The binder, a nanobody, covers a mostly helical surface of its target, PaREP2b from Thermoproteaceae. Two helices and the loop after the first supply most of the contacts, and the surface is mixed: greasy leucines sit among acidic and basic side chains. All the structures and binding effects described here are computed predictions, and none has been measured at the bench.

Target, PaREP2b: MRPPVKAVWTSRRKTPDGYYVVVLGLYAKEALGVEAKPAGRFYIYKTKSWQEVLRLINKARELGLDVRT

Starting nanobody: QVQLQESGGGLVQPGGSLRLSCSASGSGSNTNLRGWYRQALGKQRELVANITPGGFTLYIDSVKGRFTISRDNAKNMVYLQMNSLKPEDTAVYFCNANVGPSSSVLNSDEYWGQGTQVTVSS

Structure prediction before any mutation:
């Protein structure tokens, strides 16, 4: 059984306090180098900027990570 | 200023092996060597292998089991051991790094080497 270490999972939905959330596996967090808080087997990156989410998505695809939007 | 230099390319027959090396100069700073890309004639540059600061490796499917990426942090070097080479592996191979106070793709400059040619033909 393998954890989803390459996961980069996003949504256009915001949290009630206005953040976009990017759910990251361990390798994805390491490869993208972002500060993300652990949450079980995943890491959570939050930002108010959709442009940052897009930059992460574009880089993640270039790196062959498992991007789901 | 960071400069990346690839070496180890050359002409080999199918089934042969090459070992690519990448060094970073000017790197007393926050240089994170990330991996290797390649660009075949007339094609876009594609990822080949990546290695994270934590030592995790990732390979594209076409090279799994044949290529091995490794890093020597003391020497600030990254390597690509290429075995069982095929004509389809013919390309210019580029080393990639980012430089900044963290390895974050959001807060760092991206650097590429000049590339080293790998040609696999009989």
């Amino acid at each position: 059984m393998r954890p989803p270490v390459k996961a980069v999972w996003t949504s256009r939905r915001k949290t009630p306090d206005g953040y976009y959330v990017v759910v990251l596996g361990l390798y994805a967090k390491e490869a993208l180098g972002v500060e993300a808080k652990p949450a079980g087997r995943f890491y959570i990156y939050k930002t108010k900027s959709w442009q940052e989410v897009l930059r992460l998505i574009n880089k993640a695809r270039e790196l062959g990570l498992d991007v789901r939007t | 200023q960071v400069q990346l230099q690839e070496s180890g390319g050359g002409l080999v027959q199918p089934g042969g092996s090459l070992r690519l090396s990448c060094s970073a100069s000017g790197s007393g700073s926050n240089t994170n060597l990330r991996g290797w890309y390649r660009q075949a004639l007339g094609k876009q540059r594609e990822l080949v292998a990546n290695i994270t600061p934590g030592g995790f490796t990732l390979y594209i499917d076409s090279v799994k089991g044949r290529f091995t990426i490794s890093r020597d942090n003391a020497k600030n070097m990254v390597y690509l051991q290429m075995n069982s080479l095929k004509p389809e592996d013919t390309a210019v191979y580029f080393c990639n790094a980012n430089v900044g106070p963290s390895s974050s793709v959001l807060n760092s400059d991206e650097y590429w080497g000049q590339g080293t040619q790998v040609t696999v033909s009989s």

In the starting design, CDR2 lies along the target's first helix. The binder's Thr52 rests on target residues Tyr27, Glu30 and Ala31, the backbone of Gly54 hydrogen-bonds to Glu30, Phe56 covers Leu26 and Tyr27, and Leu58 reaches Lys6 and Tyr27. CDR3 works between the helices. Val105 pairs backbone to backbone with the target's Leu32 and lies against Leu32 and Lys59, Leu106 sits on Arg55 and Leu56, and Glu110 forms a salt bridge with Lys59, though the target's Glu62 is also near. In CDR1, Arg34 stands close to Lys59, a like charge. Framework residues Tyr37 and Leu47 touch Glu62 and Leu63.

### Thr31, Arg34 and Val105

The first mutant carries isoleucine in place of Thr31, methionine in place of Arg34 and proline in place of Val105. It is a poorer predicted binder than the starting design, which remains the current lead. The calculation gives no reliable placement for the mutant, so its new contacts cannot be read. In the lead, Thr31 has no steady contact, while Val105 holds Leu32 through its backbone. Proline is poorly suited to backbone hydrogen bonding, which may weaken this anchor.

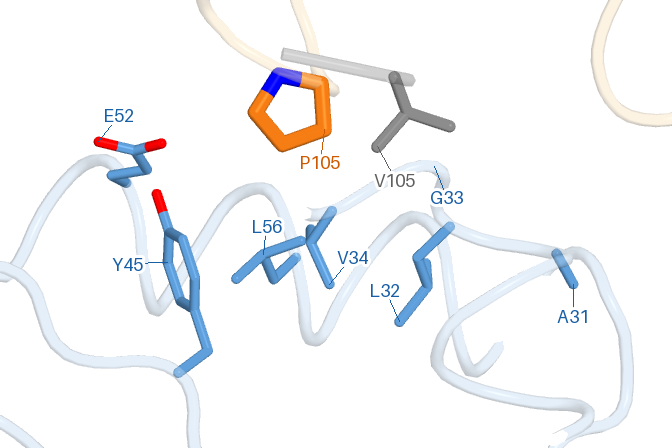
Proline (orange) in place of the binder's Val105 (gray), with target residues including Leu32, Gly33 and Leu56 in blue. Here and below, any dashes link polar atoms that lie close in one sampled model; the text follows the consensus of the predictions, so the two can differ.

### Arg34, Leu58 and Ser103

This mutant has serine in place of Arg34, phenylalanine in place of Leu58 and tyrosine in place of Ser103. It is disfavored by the calculation, and the current lead stands. Again no trustworthy pose emerges. Leu58 lies against the target's Lys6 and Tyr27, and Ser103 only grazes Leu32 and Gly33. Both replacements there are larger and aromatic, so crowding is a possible cause, but the three substitutions cannot be separated.

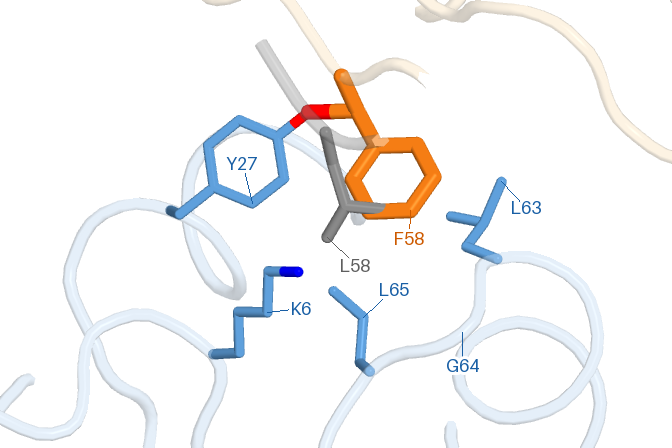
Phenylalanine in place of the binder's Leu58, near target residues Lys6, Tyr27 and Leu63.

### Arg34, Val105 and Glu110

Here aspartate stands in place of Arg34, phenylalanine in place of Val105 and glutamine in place of Glu110. The mutant is expected to reduce affinity, and it is not carried forward. Its placement is too uncertain to show new contacts. In the lead, Glu110 makes a salt bridge with the target's Lys59. Glutamine is neutral and cannot keep that ionic pairing, which probably contributes to the predicted loss.

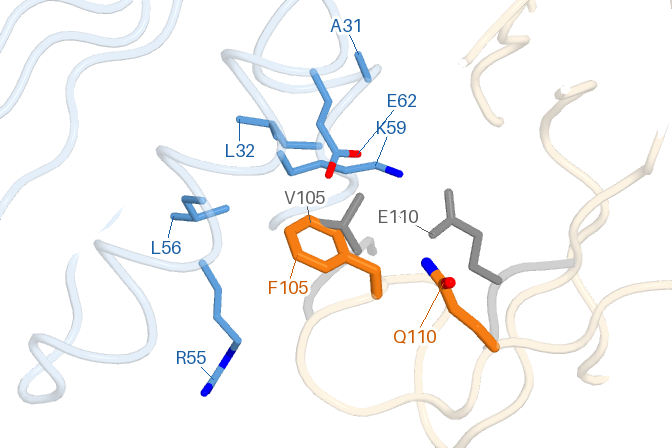
Phenylalanine in place of Val105 and glutamine in place of Glu110, with target residues including Leu32, Lys59 and Glu62.

### Thr52 and Glu110

Two substitutions come together: asparagine in place of Thr52 and aspartate in place of Glu110. The result is a predicted loss, so the lead is unchanged. Thr52 sits on the target's Tyr27, Glu30 and Ala31, and Glu110 pairs with Lys59. Aspartate keeps the negative charge but is shorter, so it may reach Lys59 less well. With no dependable pose for the mutant, this remains a guess, and asparagine may matter as much.

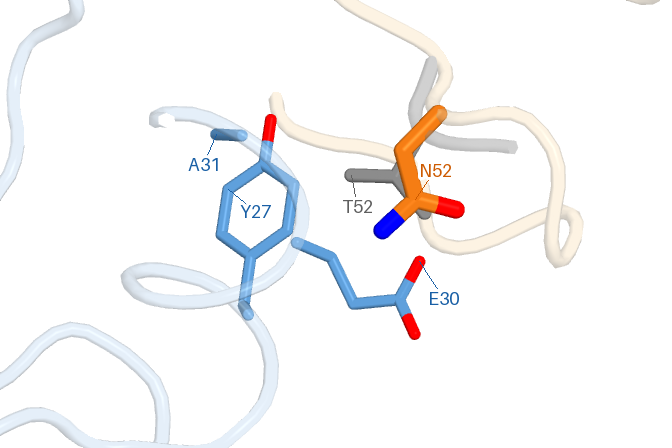
Asparagine in place of Thr52, laid onto the earlier design's pose, with target residues Tyr27, Glu30 and Ala31.

### Asn50, Pro53 and Thr57

This mutant combines isoleucine in place of Asn50, tryptophan in place of Pro53 and tyrosine in place of Thr57. It is a poorer predicted binder than the current lead, which is kept. All three original residues sit at the margin of the CDR2 contact: Asn50 near Tyr27 and Leu63, Pro53 near Glu30, Thr57 near Tyr27. Each replacement is bulkier or greasier, and the added size may disturb the fit. The mutant's own contacts are unresolved.

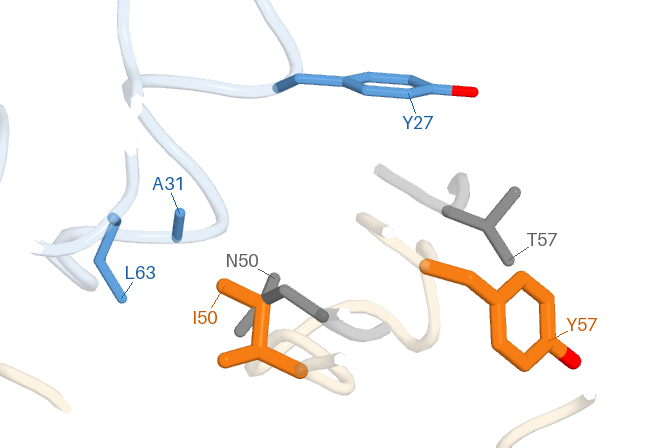
Isoleucine in place of Asn50 and tyrosine in place of Thr57, with target residues Tyr27, Ala31 and Leu63.

### Arg34, Gly54 and Phe56

The substitutions are lysine in place of Arg34, histidine in place of Gly54 and threonine in place of Phe56. Together they are disfavored by the calculation, and the lead holds its place. Phe56 covers the target's Leu26 and Tyr27, a greasy and aromatic patch. Threonine is smaller and more polar, so it likely covers that patch less well. No confident arrangement is available to test this, and histidine at the Gly54 turn could also contribute.

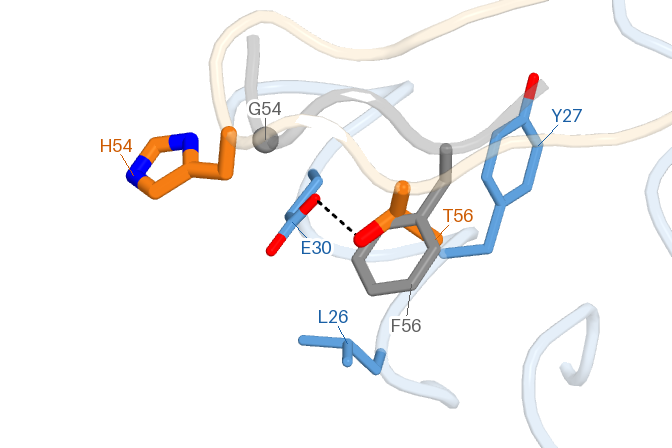
Threonine in place of Phe56 and histidine in place of Gly54, with target residues Leu26, Tyr27 and Glu30.

### Arg34, Leu58 and Ser102

This mutant has aspartate in place of Arg34, tryptophan in place of Leu58 and glutamine in place of Ser102. A predicted loss follows, and nothing is carried forward. Leu58 touches Lys6 and Tyr27 on the target, while Ser102 has only a slight contact with Gly33. Tryptophan is much larger than leucine and may not fit the same space. The uncertain placement leaves the cause open.

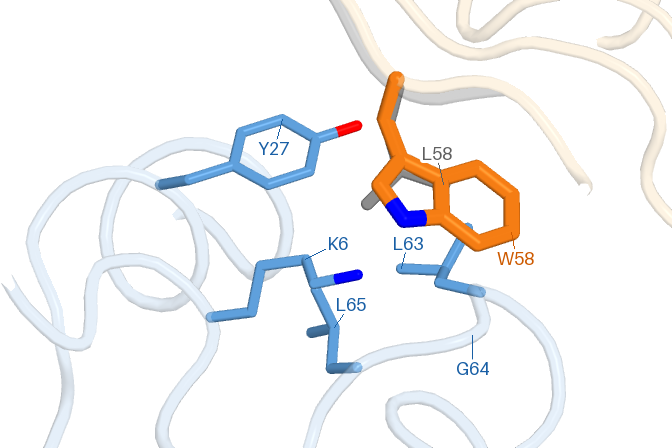
Tryptophan in place of Leu58, laid onto the earlier design's pose, near target residues Lys6, Tyr27 and Leu63.

### Thr52, Thr57 and Val105

Valine in place of Thr52, lysine in place of Thr57 and serine in place of Val105 make up the next mutant. It is expected to reduce affinity, leaving the lead as it was. Val105 lies against the target's Leu32 and the chain of Lys59. Serine is smaller and more polar, so it probably offers less greasy contact there. The mutant's pose is not reliable enough to confirm this or to clear the other two changes.

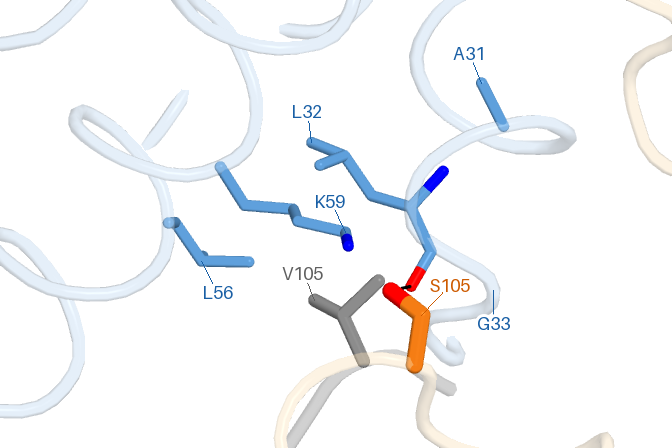
Serine in place of Val105, with target residues including Leu32, Leu56 and Lys59.

### Arg34, Pro53 and Leu106

The mutant carries phenylalanine in place of Arg34, aspartate in place of Pro53 and valine in place of Leu106. It ranks as a poorer predicted binder, and the current lead is retained. Pro53 lies at the fringe, close to the target's Glu30, where aspartate brings a like charge. That repulsion may be part of the problem. So may the shorter valine, since Leu106 rests on Arg55 and Leu56, but no secure pose separates them.

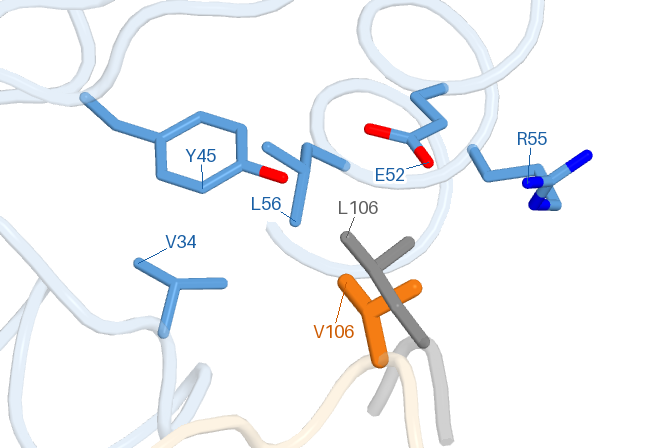
Valine in place of Leu106, laid onto the earlier design's pose, with target residues including Glu52, Arg55 and Leu56.

### Thr52, Gly54 and Val105

Here valine replaces Thr52, tyrosine stands in place of Gly54 and alanine in place of Val105. The calculation disfavors the combination, and the lead does not change. The backbone of Gly54 hydrogen-bonds to the target's Glu30. Glycine has no side chain, so a bulky tyrosine may crowd this close approach. Alanine also trims the contact that Val105 makes with Leu32. The new contacts themselves remain unresolved.

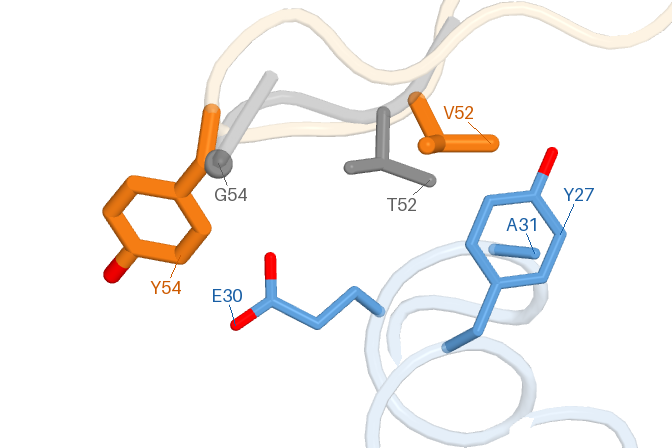
Valine in place of Thr52 and tyrosine in place of Gly54, with target residues Tyr27, Glu30 and Ala31.

### Gly54, Leu58 and Ser103

This mutant has arginine in place of Gly54, tyrosine in place of Leu58 and methionine in place of Ser103. Its predicted affinity is essentially unchanged, and the current lead is kept. This time a pose is readable, and it shifts. Arg54 has no steady contact, Tyr58 keeps only a light touch on the target's Tyr27, and Met103 only brushes Gly33. These weaker local contacts do not explain why the prediction holds level.

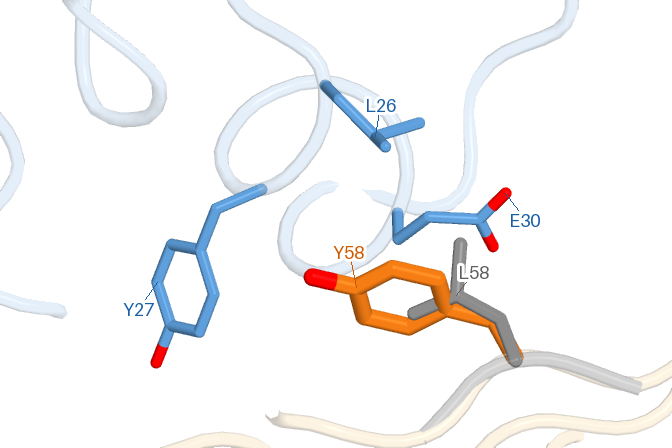
Tyrosine in place of Leu58, with the old binder laid onto the new pose and target residues Leu26, Tyr27 and Glu30.

### Arg34 and Thr57

The pair is aspartate in place of Arg34 and tyrosine in place of Thr57. The mutant is a poorer predicted binder, so the lead stays. On charge alone this is surprising: Arg34 sits near the target's Lys59, a like charge, and aspartate would be its opposite. The contacts do not explain the result, and the mutant has no dependable pose. Tyrosine at the edge of Tyr27 may carry some of the blame.

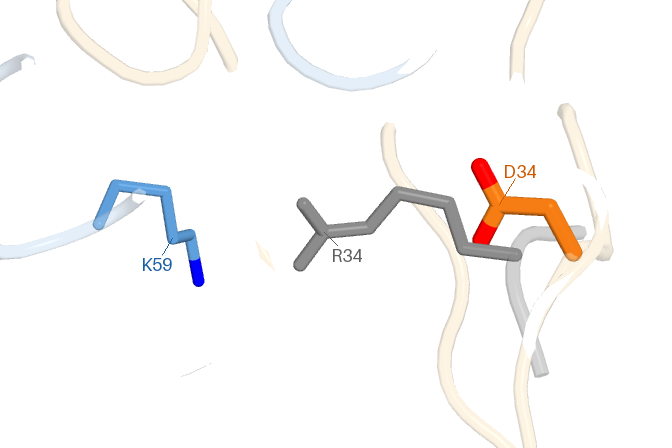
Aspartate in place of Arg34, laid onto the earlier design's pose, with target residue Lys59.

### Asn32 and Leu58

Two substitutions are made: phenylalanine in place of Asn32 and aspartate in place of Leu58. The mutant is strongly favored by the calculation, a large predicted gain, and becomes the current lead. Leu58 lies against the target's Lys6 and Tyr27. Asp58 still rests on Tyr27 and now forms a salt bridge with Lys6, so opposite charge suits this spot and plausibly helps. Neither Asn32 nor Phe32 has a steady contact here, but its share in the gain is untested.

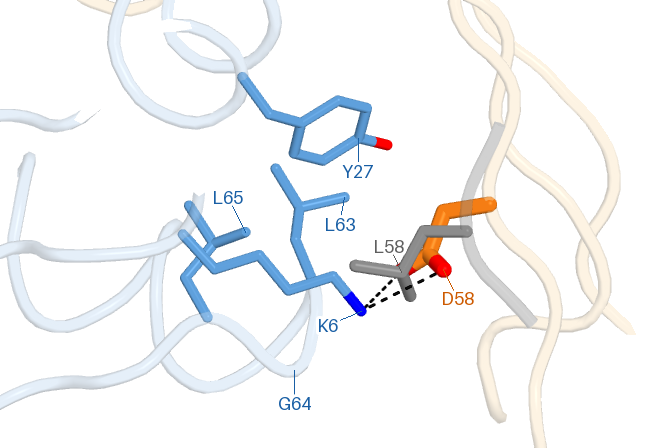
Aspartate in place of Leu58, with target residues including Lys6, Tyr27 and Leu63.

### Asn98 and Ser104

Built on the new lead, this mutant has arginine in place of Asn98 and arginine in place of Ser104. It is a far poorer predicted binder, and the lead is untouched. The arginines do find partners: the side chain of Arg98 hydrogen-bonds to the backbone of the target's Leu32, and Arg104 lies against Glu52. But the pose shifts, and Val105 loses its backbone pairing with Leu32 and its contacts with Leu32 and Lys59. The new contacts probably do not repay that loss.

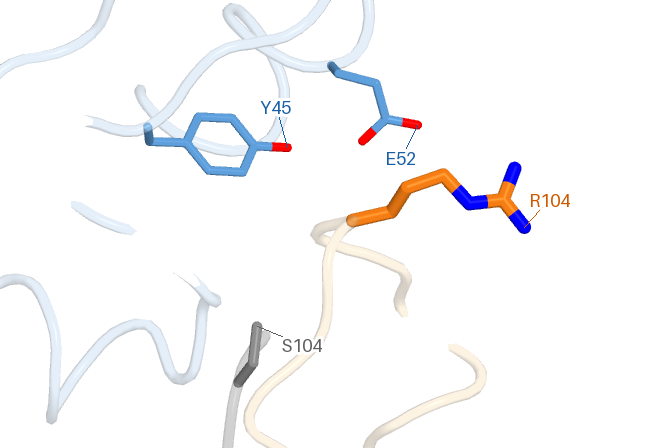
Arginine in place of Ser104, with the old binder laid onto the new pose and target residues Tyr45 and Glu52.

### Phe56, Pro101 and Ser108

The next mutant combines leucine in place of Phe56, arginine in place of Pro101 and threonine in place of Ser108. It is a better predicted binder and becomes the current lead. Leu56 covers the same target residues as Phe56 did: Leu26, Tyr27 and Glu30. Leucine is still greasy, which suits this patch. Positions 101 and 108 have no steady contact before or after, so the listed contacts do not explain the gain.

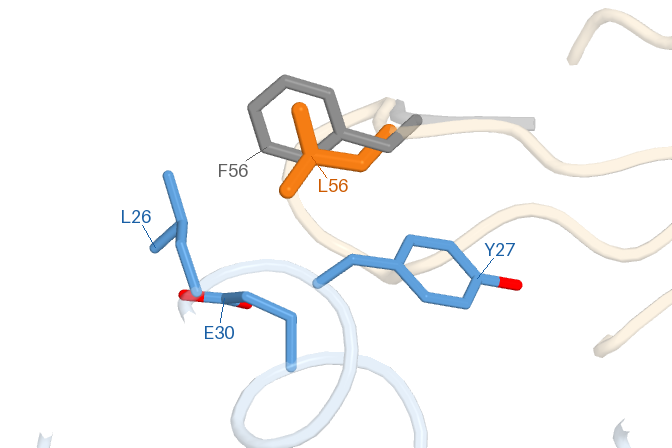
Leucine in place of Phe56, with target residues Leu26, Tyr27 and Glu30.

### Gly28, Gly100 and Ser102

This mutant has isoleucine in place of Gly28, lysine in place of Gly100 and glycine in place of Ser102. It is expected to enhance affinity and takes over as the current lead. The side chain of Lys100 hydrogen-bonds to the backbone of the target's Gly33, a contact Gly100 lacks. The pose also shifts: the binder's Phe32 now covers Ala31, Leu32 and Gly33, Arg34 is no longer close to Lys59, and Tyr37 gives up its contacts with Glu62. The new contacts plausibly outweigh that loss, though no single substitution can be credited.

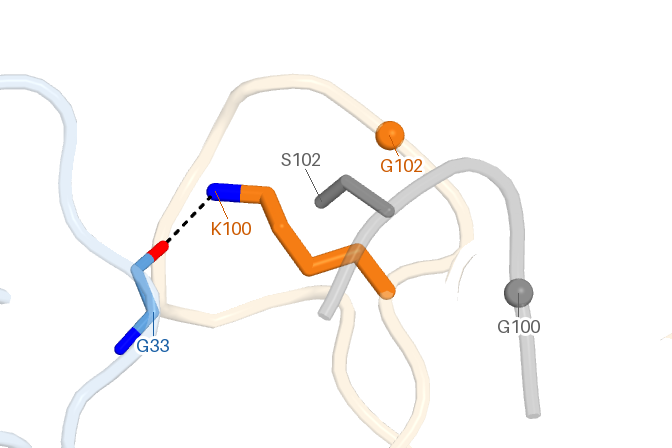
Lysine in place of Gly100 and glycine in place of Ser102, near target residue Gly33.

This last lead is the best design overall, and a far better predicted binder than the starting one.

Final nanobody: QVQLQESGGGLVQPGGSLRLSCSASGSISNTFLRGWYRQALGKQRELVANITPGGLTDYIDSVKGRFTISRDNAKNMVYLQMNSLKPEDTAVYFCNANVKRGSSVLNTDEYWGQGTQVTVSS

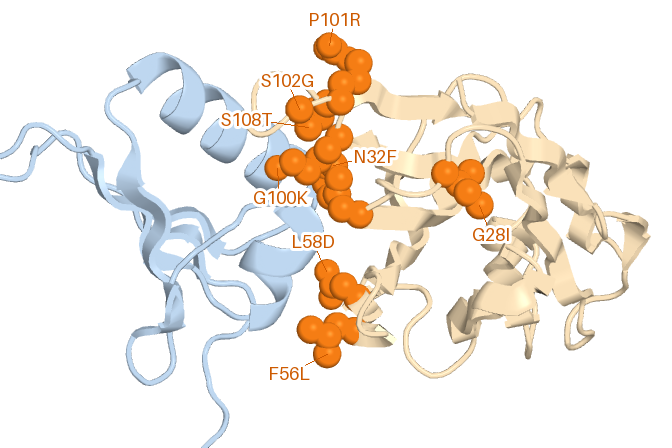
The whole final complex, target in pale blue and binder in pale orange, with side chains that differ from the starting design shown as orange spheres.

### What this target wants from a binder

The predictions favor a CDR2 that follows the first helix closely. Position 56 needs a greasy side chain over Leu26 and Tyr27: leucine and phenylalanine both serve, while threonine appears only in a poorer mutant. Position 58 is best served by an acid that can pair with Lys6. Phenylalanine and tryptophan there come with predicted losses, and tyrosine with no gain. Thr52 and Gly54 are best left alone, since no replacement at either brings an improvement.

In CDR3, Val105 deserves protection. Proline, phenylalanine, serine and alanine all occur in poorer mutants, and the large loss with two nearby arginines coincides with the loss of its contacts. In the final pose it lies against Val34, Glu52 and Leu56, and its backbone bonds to Arg55. Leu106 should stay greasy and full-sized, although only valine has been tried. Glu110 should remain glutamate to pair with Lys59. A lysine at position 100 can reach the backbone of Gly33.

In CDR1, phenylalanine at position 32 can cover Ala31, Leu32 and Gly33 once the pose allows it. Arg34 is a puzzle: every replacement tried is in a poorer mutant, yet its contacts give no clear reason to keep it. Because nearly all these substitutions were tested in company, each lesson is a lead to test singly, not a settled rule.